The target was dehydratase GME11372 from Pestalotiopsis microspora.

Target sequence: MSSQPAADDVIGCLAAVYDWAESFDTKDWDRLRTVLAPTMRIDYTQVMGKIWESMPADDFIPLASDPKFLGNPLLKTQHFIGASKWEKTSDDEITGRHQVRVAHQRYADSGMKEVAKKGHAHGGATTWFKRVDGVWKFAGLCPDIRWSEYNYDEMFGEN

Starting nanobody binder, numbered sequentially along the chain: EVQLLESGGGLVQPGGSLRLSCAASGFTFREALMSWVRQAPGKGPEWVSGISGVAGIKYYADSVQGRFTISRDNSKNTLYLQMNSLRAEDTAVYYCARESLRGNSPYYTVDEIDSRGQGTLVTVSS

Co-folded model of the target and the binder:
Amino acid sequence: MSSQPAADDVIGCLAAVYDWAESFDTKDWDRLRTVLAPTMRIDYTQVMGKIWESMPADDFIPLASDPKFLGNPLLKTQHFIGASKWEKTSDDEITGRHQVRVAHQRYADSGMKEVAKKGHAHGGATTWFKRVDGVWKFAGLCPDIRWSEYNYDEMFGEN
Amino acid sequence: EVQLLESGGGLVQPGGSLRLSCAASGFTFREALMSWVRQAPGKGPEWVSGISGVAGIKYYADSVQGRFTISRDNSKNTLYLQMNSLRAEDTAVYYCARESLRGNSPYYTVDEIDSRGQGTLVTVSS
């Protein structure tokens, strides 16, 4: 049984992961809600020291959009998704494996001109996708941070 | 084989400061969600502060917000708690703790401990 997805499935998953990353990078939490599967596997072992095997999307959004995390209005990010491999694990499930870099820049105040800190993460990620009503939705991730630079450890938390 | 060794406790006057340290071994420290838990005499354990693994996201109980600062040095496998503006109600044994990897709650503040040290006593007395 081949586990390689069809090209249209890959295009659908690429759209989902793009919308996921773009939602964070523009802080568009309404868009994020539309791209998520109803339940998600969140493996934040490296980021938070936690794994949630079946987290509802409605619980993930507050986690991700917290002002102490990616919801900080003084924090700009770019989640760059590079070369990817795909494996179809069932008719409605796909796993992606990616090269990833995430840039982070935290500004001193709401004028968004003076940089206070910067820190970047480099590595890969595993992503999970689920077909819901014919549409591929983002259903989880496992970041694999292999190295970081500058002040990555200080990018999150209170201003 | 998890080992957590707290130090830095002692007697301090109200308004004073102390810095607690915790030497960790036996696990991948840089990835672990680490926390400080305290237990005052005659009371149950109280979660004080936590810090996530690589991302370094810091969390605080309302009772210590603005007065305590958690930090970690992953190169030395060491967790810290800087305690400022200490009050009599901060008197407790303070434990360094590792949070359980598997989450039962979607909150970034966690309360599941799978390992803790023997503690260090902080006494705030006027």

Every structure and effect reported here came from a computed prediction of the interface rather than a measurement.

## Design 1: L101W and S105F

The predicted binding outcome for L101W with S105F, both in CDR3, was a large loss relative to the start. Binder L101 had packed against target T45, G49, K50 and I51, while the S105 backbone had hydrogen-bonded to target W52. Two aromatic rings may have been too bulky here, but the new pose was too uncertain to tell. The starting sequence remained the working design.

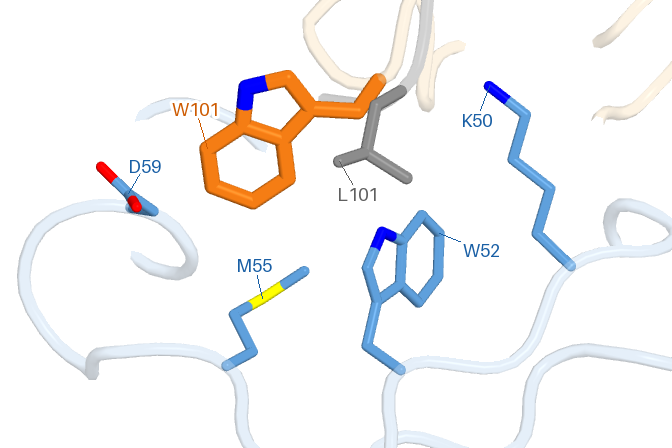
L101W near target K50, W52, M55 and D59, with the earlier binder overlaid on the new pose (old side chain gray, new orange, target residues blue). Throughout, dashed lines are the polar contacts of just the one model drawn; some don't hold up in repeat predictions, and the text doesn't count them.

## Design 2: G53L and S105M

In the G53L and S105M variant, the binder's modelled hold on the target was far weaker. G53 in CDR2 had lain just within reach of target Q46, V47 and M48, perhaps leaving no room for leucine. No reliable arrangement emerged, and both substitutions were dropped.

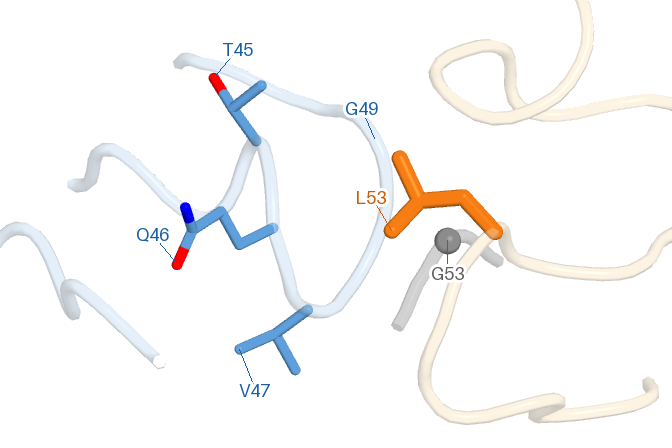
G53L beside target T45, Q46, V47 and G49.

## Design 3: I57L and G103L

The form carrying I57L and G103L was predicted to grip far less tightly and was discarded. Binder I57 had rested against target F69 and F156, and binder G103 had shared a backbone hydrogen bond with target I51. Glycine may permit a loop shape that leucine resists, although the variant could not be placed with confidence.

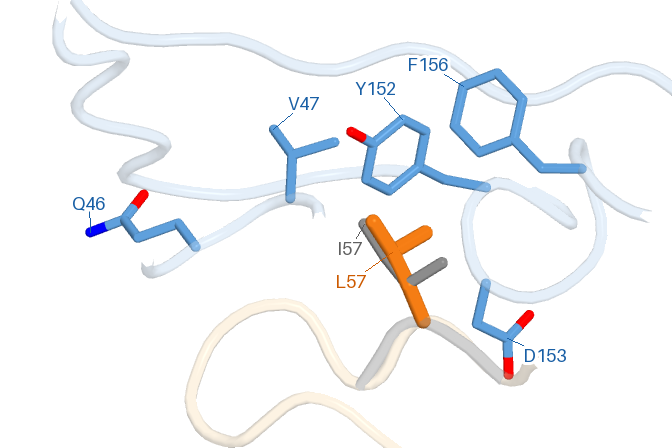
I57L near target Q46, V47, Y152, D153 and F156, with the earlier binder overlaid on the new pose.

## Design 4: V54R and N104T

V54R and N104T sent predicted binding sharply up. In CDR2, R54 kept valine's packing against target Q46 and Y152, shifted its backbone hydrogen bond from Q46 to V47, and added a hydrogen bond to S148 and a salt bridge with D153. Binder position 104 only grazed target W52 before and after. Arginine's reach and charge offered the likelier explanation, though neither substitution was tested alone. Both entered the working design.

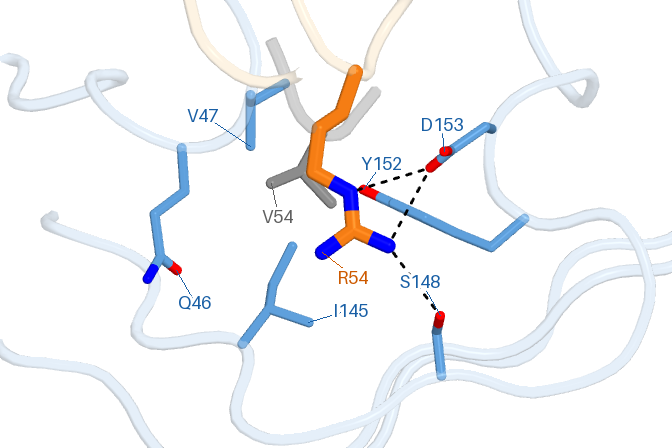
V54R among target Q46, V47, I145, S148, Y152 and D153.

## Design 5: L33A and R102D

With L33A and R102D, the modelled complex seemed more tightly bound. Yet each removed an interaction: binder L33 in CDR1 had packed against target K50, and binder R102 had formed a salt bridge with target E53. Their shorter replacements made little contact. The loops may have settled more favorably, since binder G53 gained a backbone hydrogen bond with target M48. The pair was carried forward.

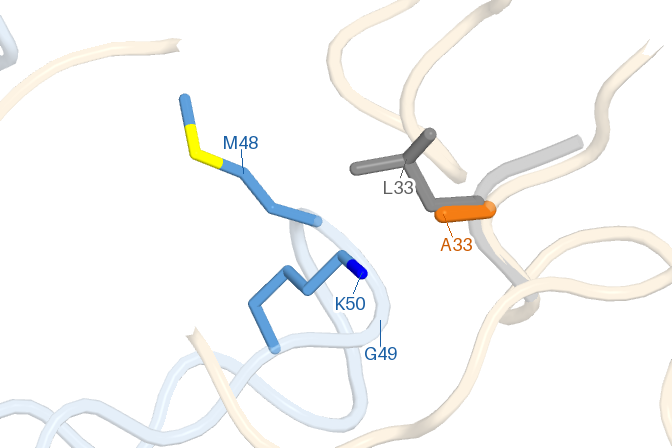
L33A beside target M48, G49 and K50.

## Design 6: A55F

Against the working design, the computed outcome for A55F was a slight gain in binding. This CDR2 position retained its backbone hydrogen bond with target V47 and its packing against V47, M48 and F69, while the ring also reached F156. Phenylalanine probably filled this hydrophobic patch a little more fully, and it was kept.

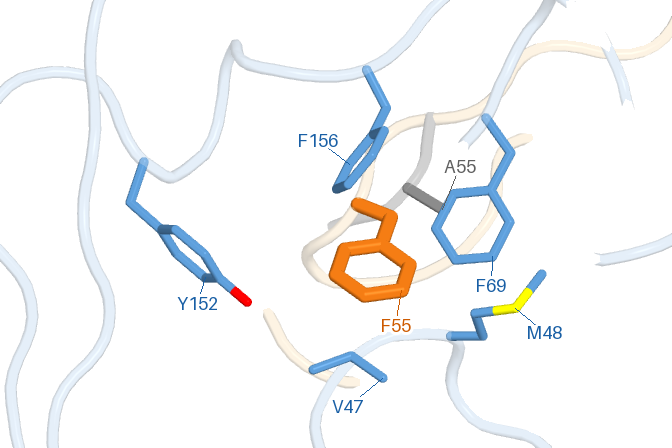
A55F among target V47, M48, F69, Y152 and F156.

## Design 7: E31R and L101P

In the E31R and L101P variant, the predicted hold was weaker. Binder position 31 lost its packing against target Q46 and its backbone hydrogen bond with G49. Binder P101 preserved the backbone bond to target I51 but none of leucine's packing. Either loss could have contributed, and neither substitution was retained.

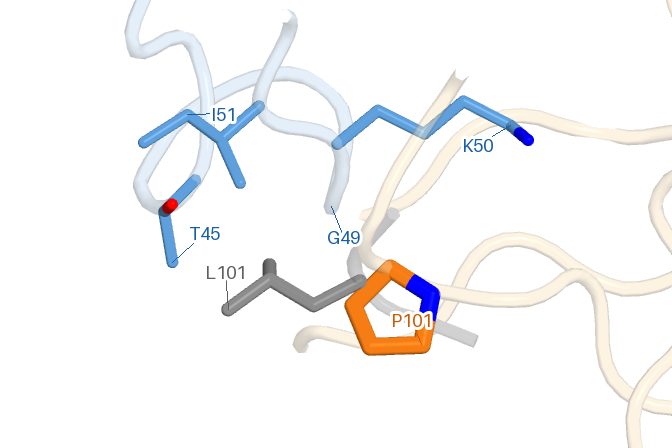
L101P beside target T45, G49, K50 and I51.

## Design 8: E99W and G103I

The binder bearing E99W and G103I was expected to grip far less tightly. In CDR3, E99 had formed a salt bridge with target K50, and the G103 backbone had bonded to target I51 and W52. Lost charge pairing and a crowded loop were both plausible causes, but there was no trustworthy pose to examine. The working design stood.

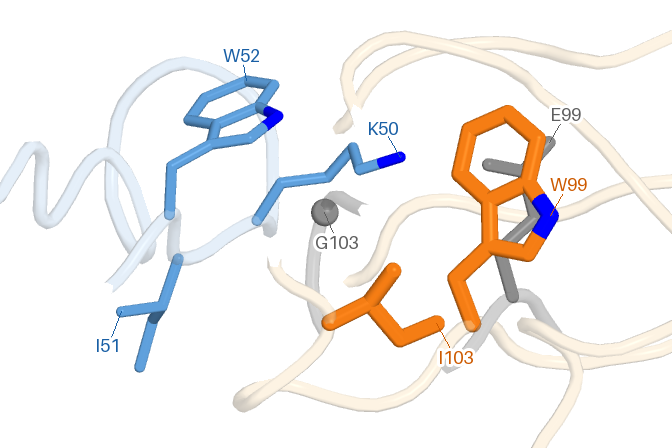
G103I and E99W near target K50, I51 and W52.

## Design 9: E99F

E99F alone brought predicted binding down and was rejected. Phenylalanine still lay against target K50 but could not replace the salt bridge, and binder G53 lost its backbone bond with target M48. This suggested that the negative charge at binder position 99 contributed something that packing could not.

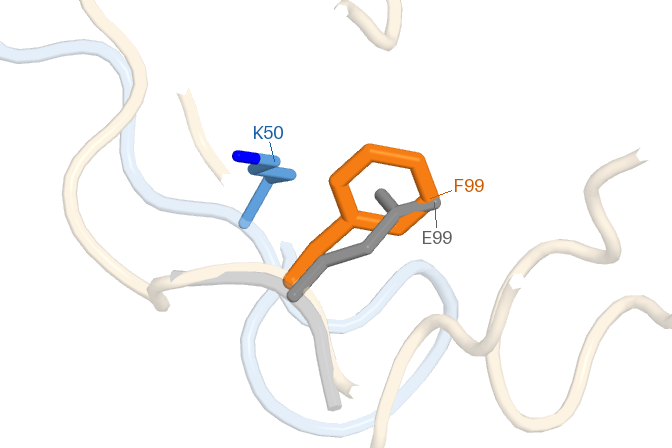
E99F beside target K50.

## Design 10: F55I and L101Y

With F55I and L101Y, the computed complex seemed about as tightly bound as before. Binder I55 reached the same hydrophobic residues as phenylalanine. Binder Y101 kept its packing against target T45 and G49 and its backbone bond with I51, but no longer packed against K50 or I51. New hydrogen bonds from binder T104, S105 and Y107 may have compensated. The working design was unchanged.

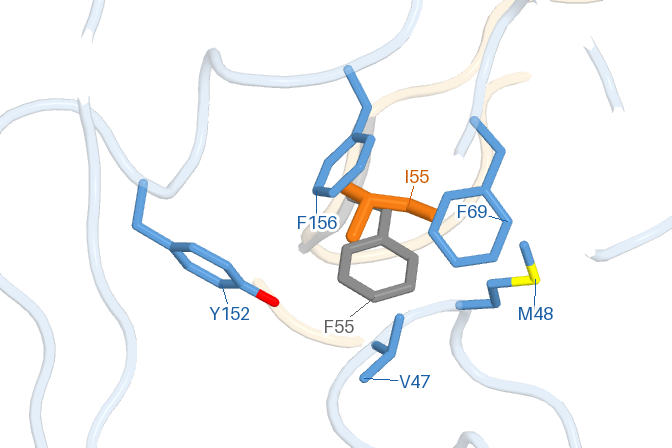
F55I among target V47, M48, F69, Y152 and F156.

## Design 11: E31T and R54M

The predicted result of E31T with R54M was a loss of binding. Binder T31 preserved glutamate's contacts, whereas M54 gave up the hydrogen bond to target S148 and the salt bridge with D153. Binder R30, G53 and K58 also lost polar interactions. This thinner polar network may have explained the decline, and the pair was set aside.

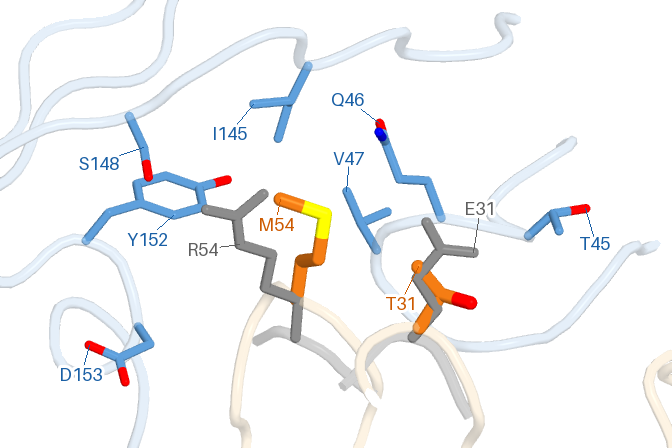
R54M and E31T near target T45, Q46, V47, I145, S148, Y152 and D153.

## Design 12: L101G and D102R

In the L101G and D102R variant, the modelled hold was weaker. Binder G101 retained only the backbone bond with target I51, and the restored R102 did not recover its salt bridge with target E53. Removal of leucine's packing was a plausible cause, although it was not isolated. Neither substitution was adopted.

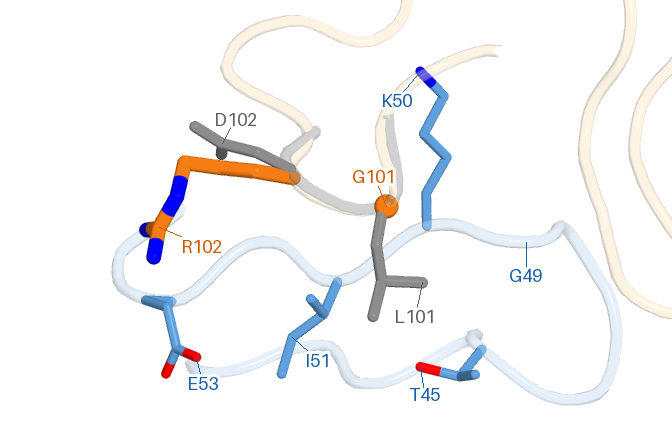
L101G and D102R near target T45, G49, K50, I51 and E53.

## Design 13: R54M and F55A

The R54M and F55A form was predicted to grip about as tightly as the working design, which stayed in place. Binder M54 packed against target Q46, I145 and Y152, and binder A55 against target V47 and F156. Both kept backbone bonds with target V47. The salt bridges from binder R30 and R54 to target D153 disappeared, so they seemed dispensable here. The contacts did not clearly explain why this pairing fared better than design 11.

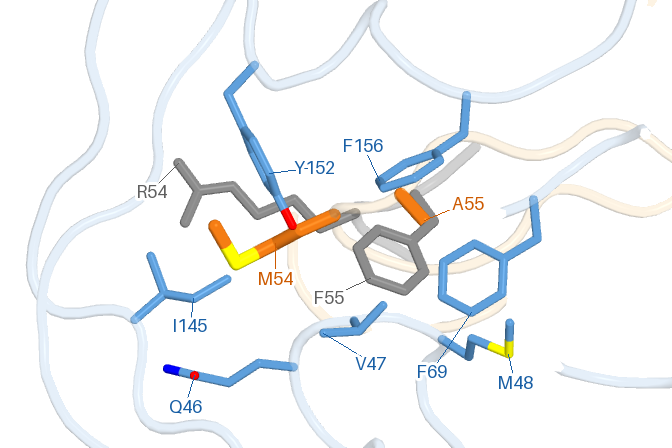
R54M and F55A among target Q46, V47, M48, F69, I145, Y152 and F156.

## Design 14: F55A and L101A

F55A with L101A drove computed binding sharply down. Both alanines kept their backbone bonds, but binder position 55 lost target F156, and position 101 lost all its packing. Binder R54 also lost its hydrogen bond to target S148. Since F55A had been tolerated in design 13, the likelier cause was L101A or the trimming of both hydrophobic contacts at once. The pair was dropped.

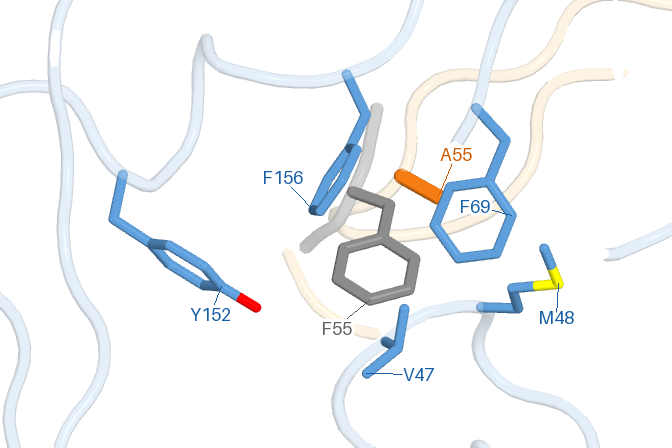
F55A among target V47, M48, F69, Y152 and F156.

## Design 15: A32G and L101H

With A32G and L101H, the predicted complex seemed far more loosely bound. Binder H101 kept most of leucine's contacts and added a hydrogen bond to target T45. In CDR1, however, G32 lost alanine's faint contact with target G49, and neighboring E31 lost its interactions with target Q46 and G49. Glycine may have loosened that loop, or histidine may have displaced it. The working design was retained.

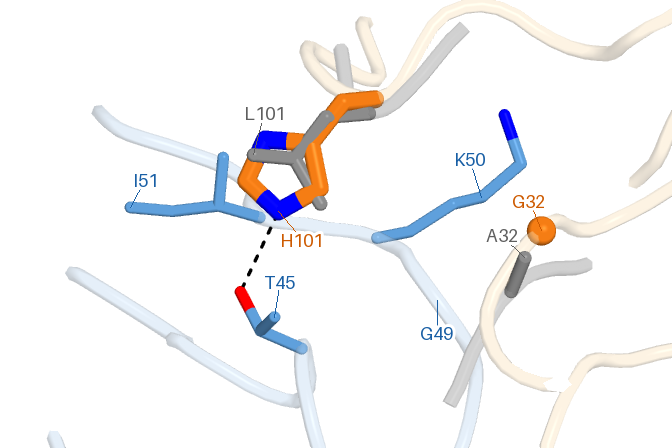
L101H and A32G near target T45, G49, K50 and I51.

## Design 16: G53F and L101Y

The modelled outcome for G53F with L101Y was a large loss of binding. Binder F53 packed against target Q46, M48 and G49 but lacked glycine's backbone bond with M48, and binder E31 again lost its contacts. Binder Y101 remained well engaged and had been tolerated in design 10, which pointed to bulk at position 53 as the likelier cause. Neither substitution was kept.

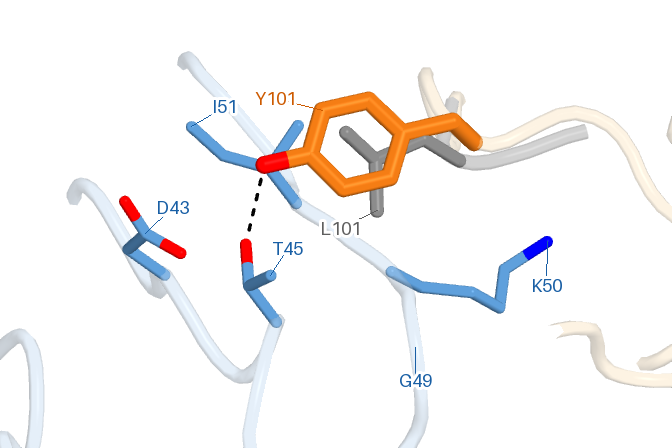
L101Y beside target D43, T45, G49, K50 and I51.

## Preferences of the target

Design 6 ranked best overall. It carried L33A, V54R, A55F, R102D and N104T, had a confidently modelled interface, and was predicted to bind far better than the start.

Final sequence: EVQLLESGGGLVQPGGSLRLSCAASGFTFREAAMSWVRQAPGKGPEWVSGISGRFGIKYYADSVQGRFTISRDNSKNTLYLQMNSLRAEDTAVYYCARESLDGTSPYYTVDEIDSRGQGTLVTVSS

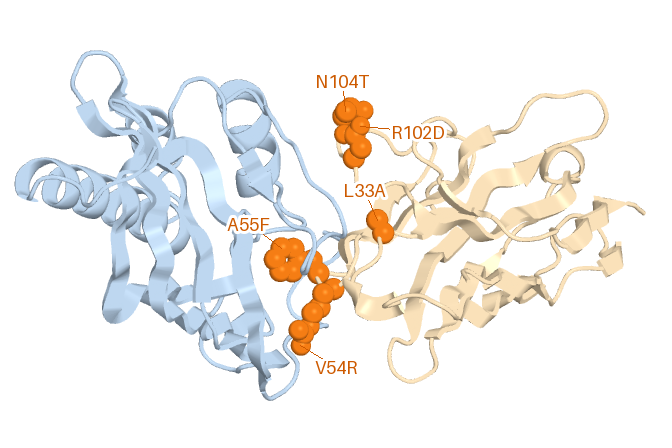
The whole final complex, with the target pale blue, the binder pale orange and side chains that differ from the start as orange spheres.

The predictions favored a binder that followed the target's T45 to W52 loop with backbone hydrogen bonds, supplied by binder positions 31, 53 to 55, 100, 101 and 103. They favored keeping glycine at 53 and 103: every design with a bulky residue at either fared far worse, although each carried a second substitution. Designs that detached binder position 31 from the target also fared poorly.

Among binder side chains, the predictions favored an acidic residue at 99, facing target K50, and leucine at 101, across target T45 and G49 to I51. Tyrosine at 101 was tolerated in one pairing, whereas designs with glycine, alanine, proline, histidine or tryptophan there all declined. Arginine suited position 54, near target S148 and D153, though methionine sufficed in one context. A larger hydrophobic residue at 55 offered a slight advantage against target V47, M48, F69 and F156, and the shorter alanine at 33 and aspartate at 102 were favored as a pair. The changes to avoid, by these predictions, were crowding the two glycines, removing the charge at 99 and stripping the packing from 101.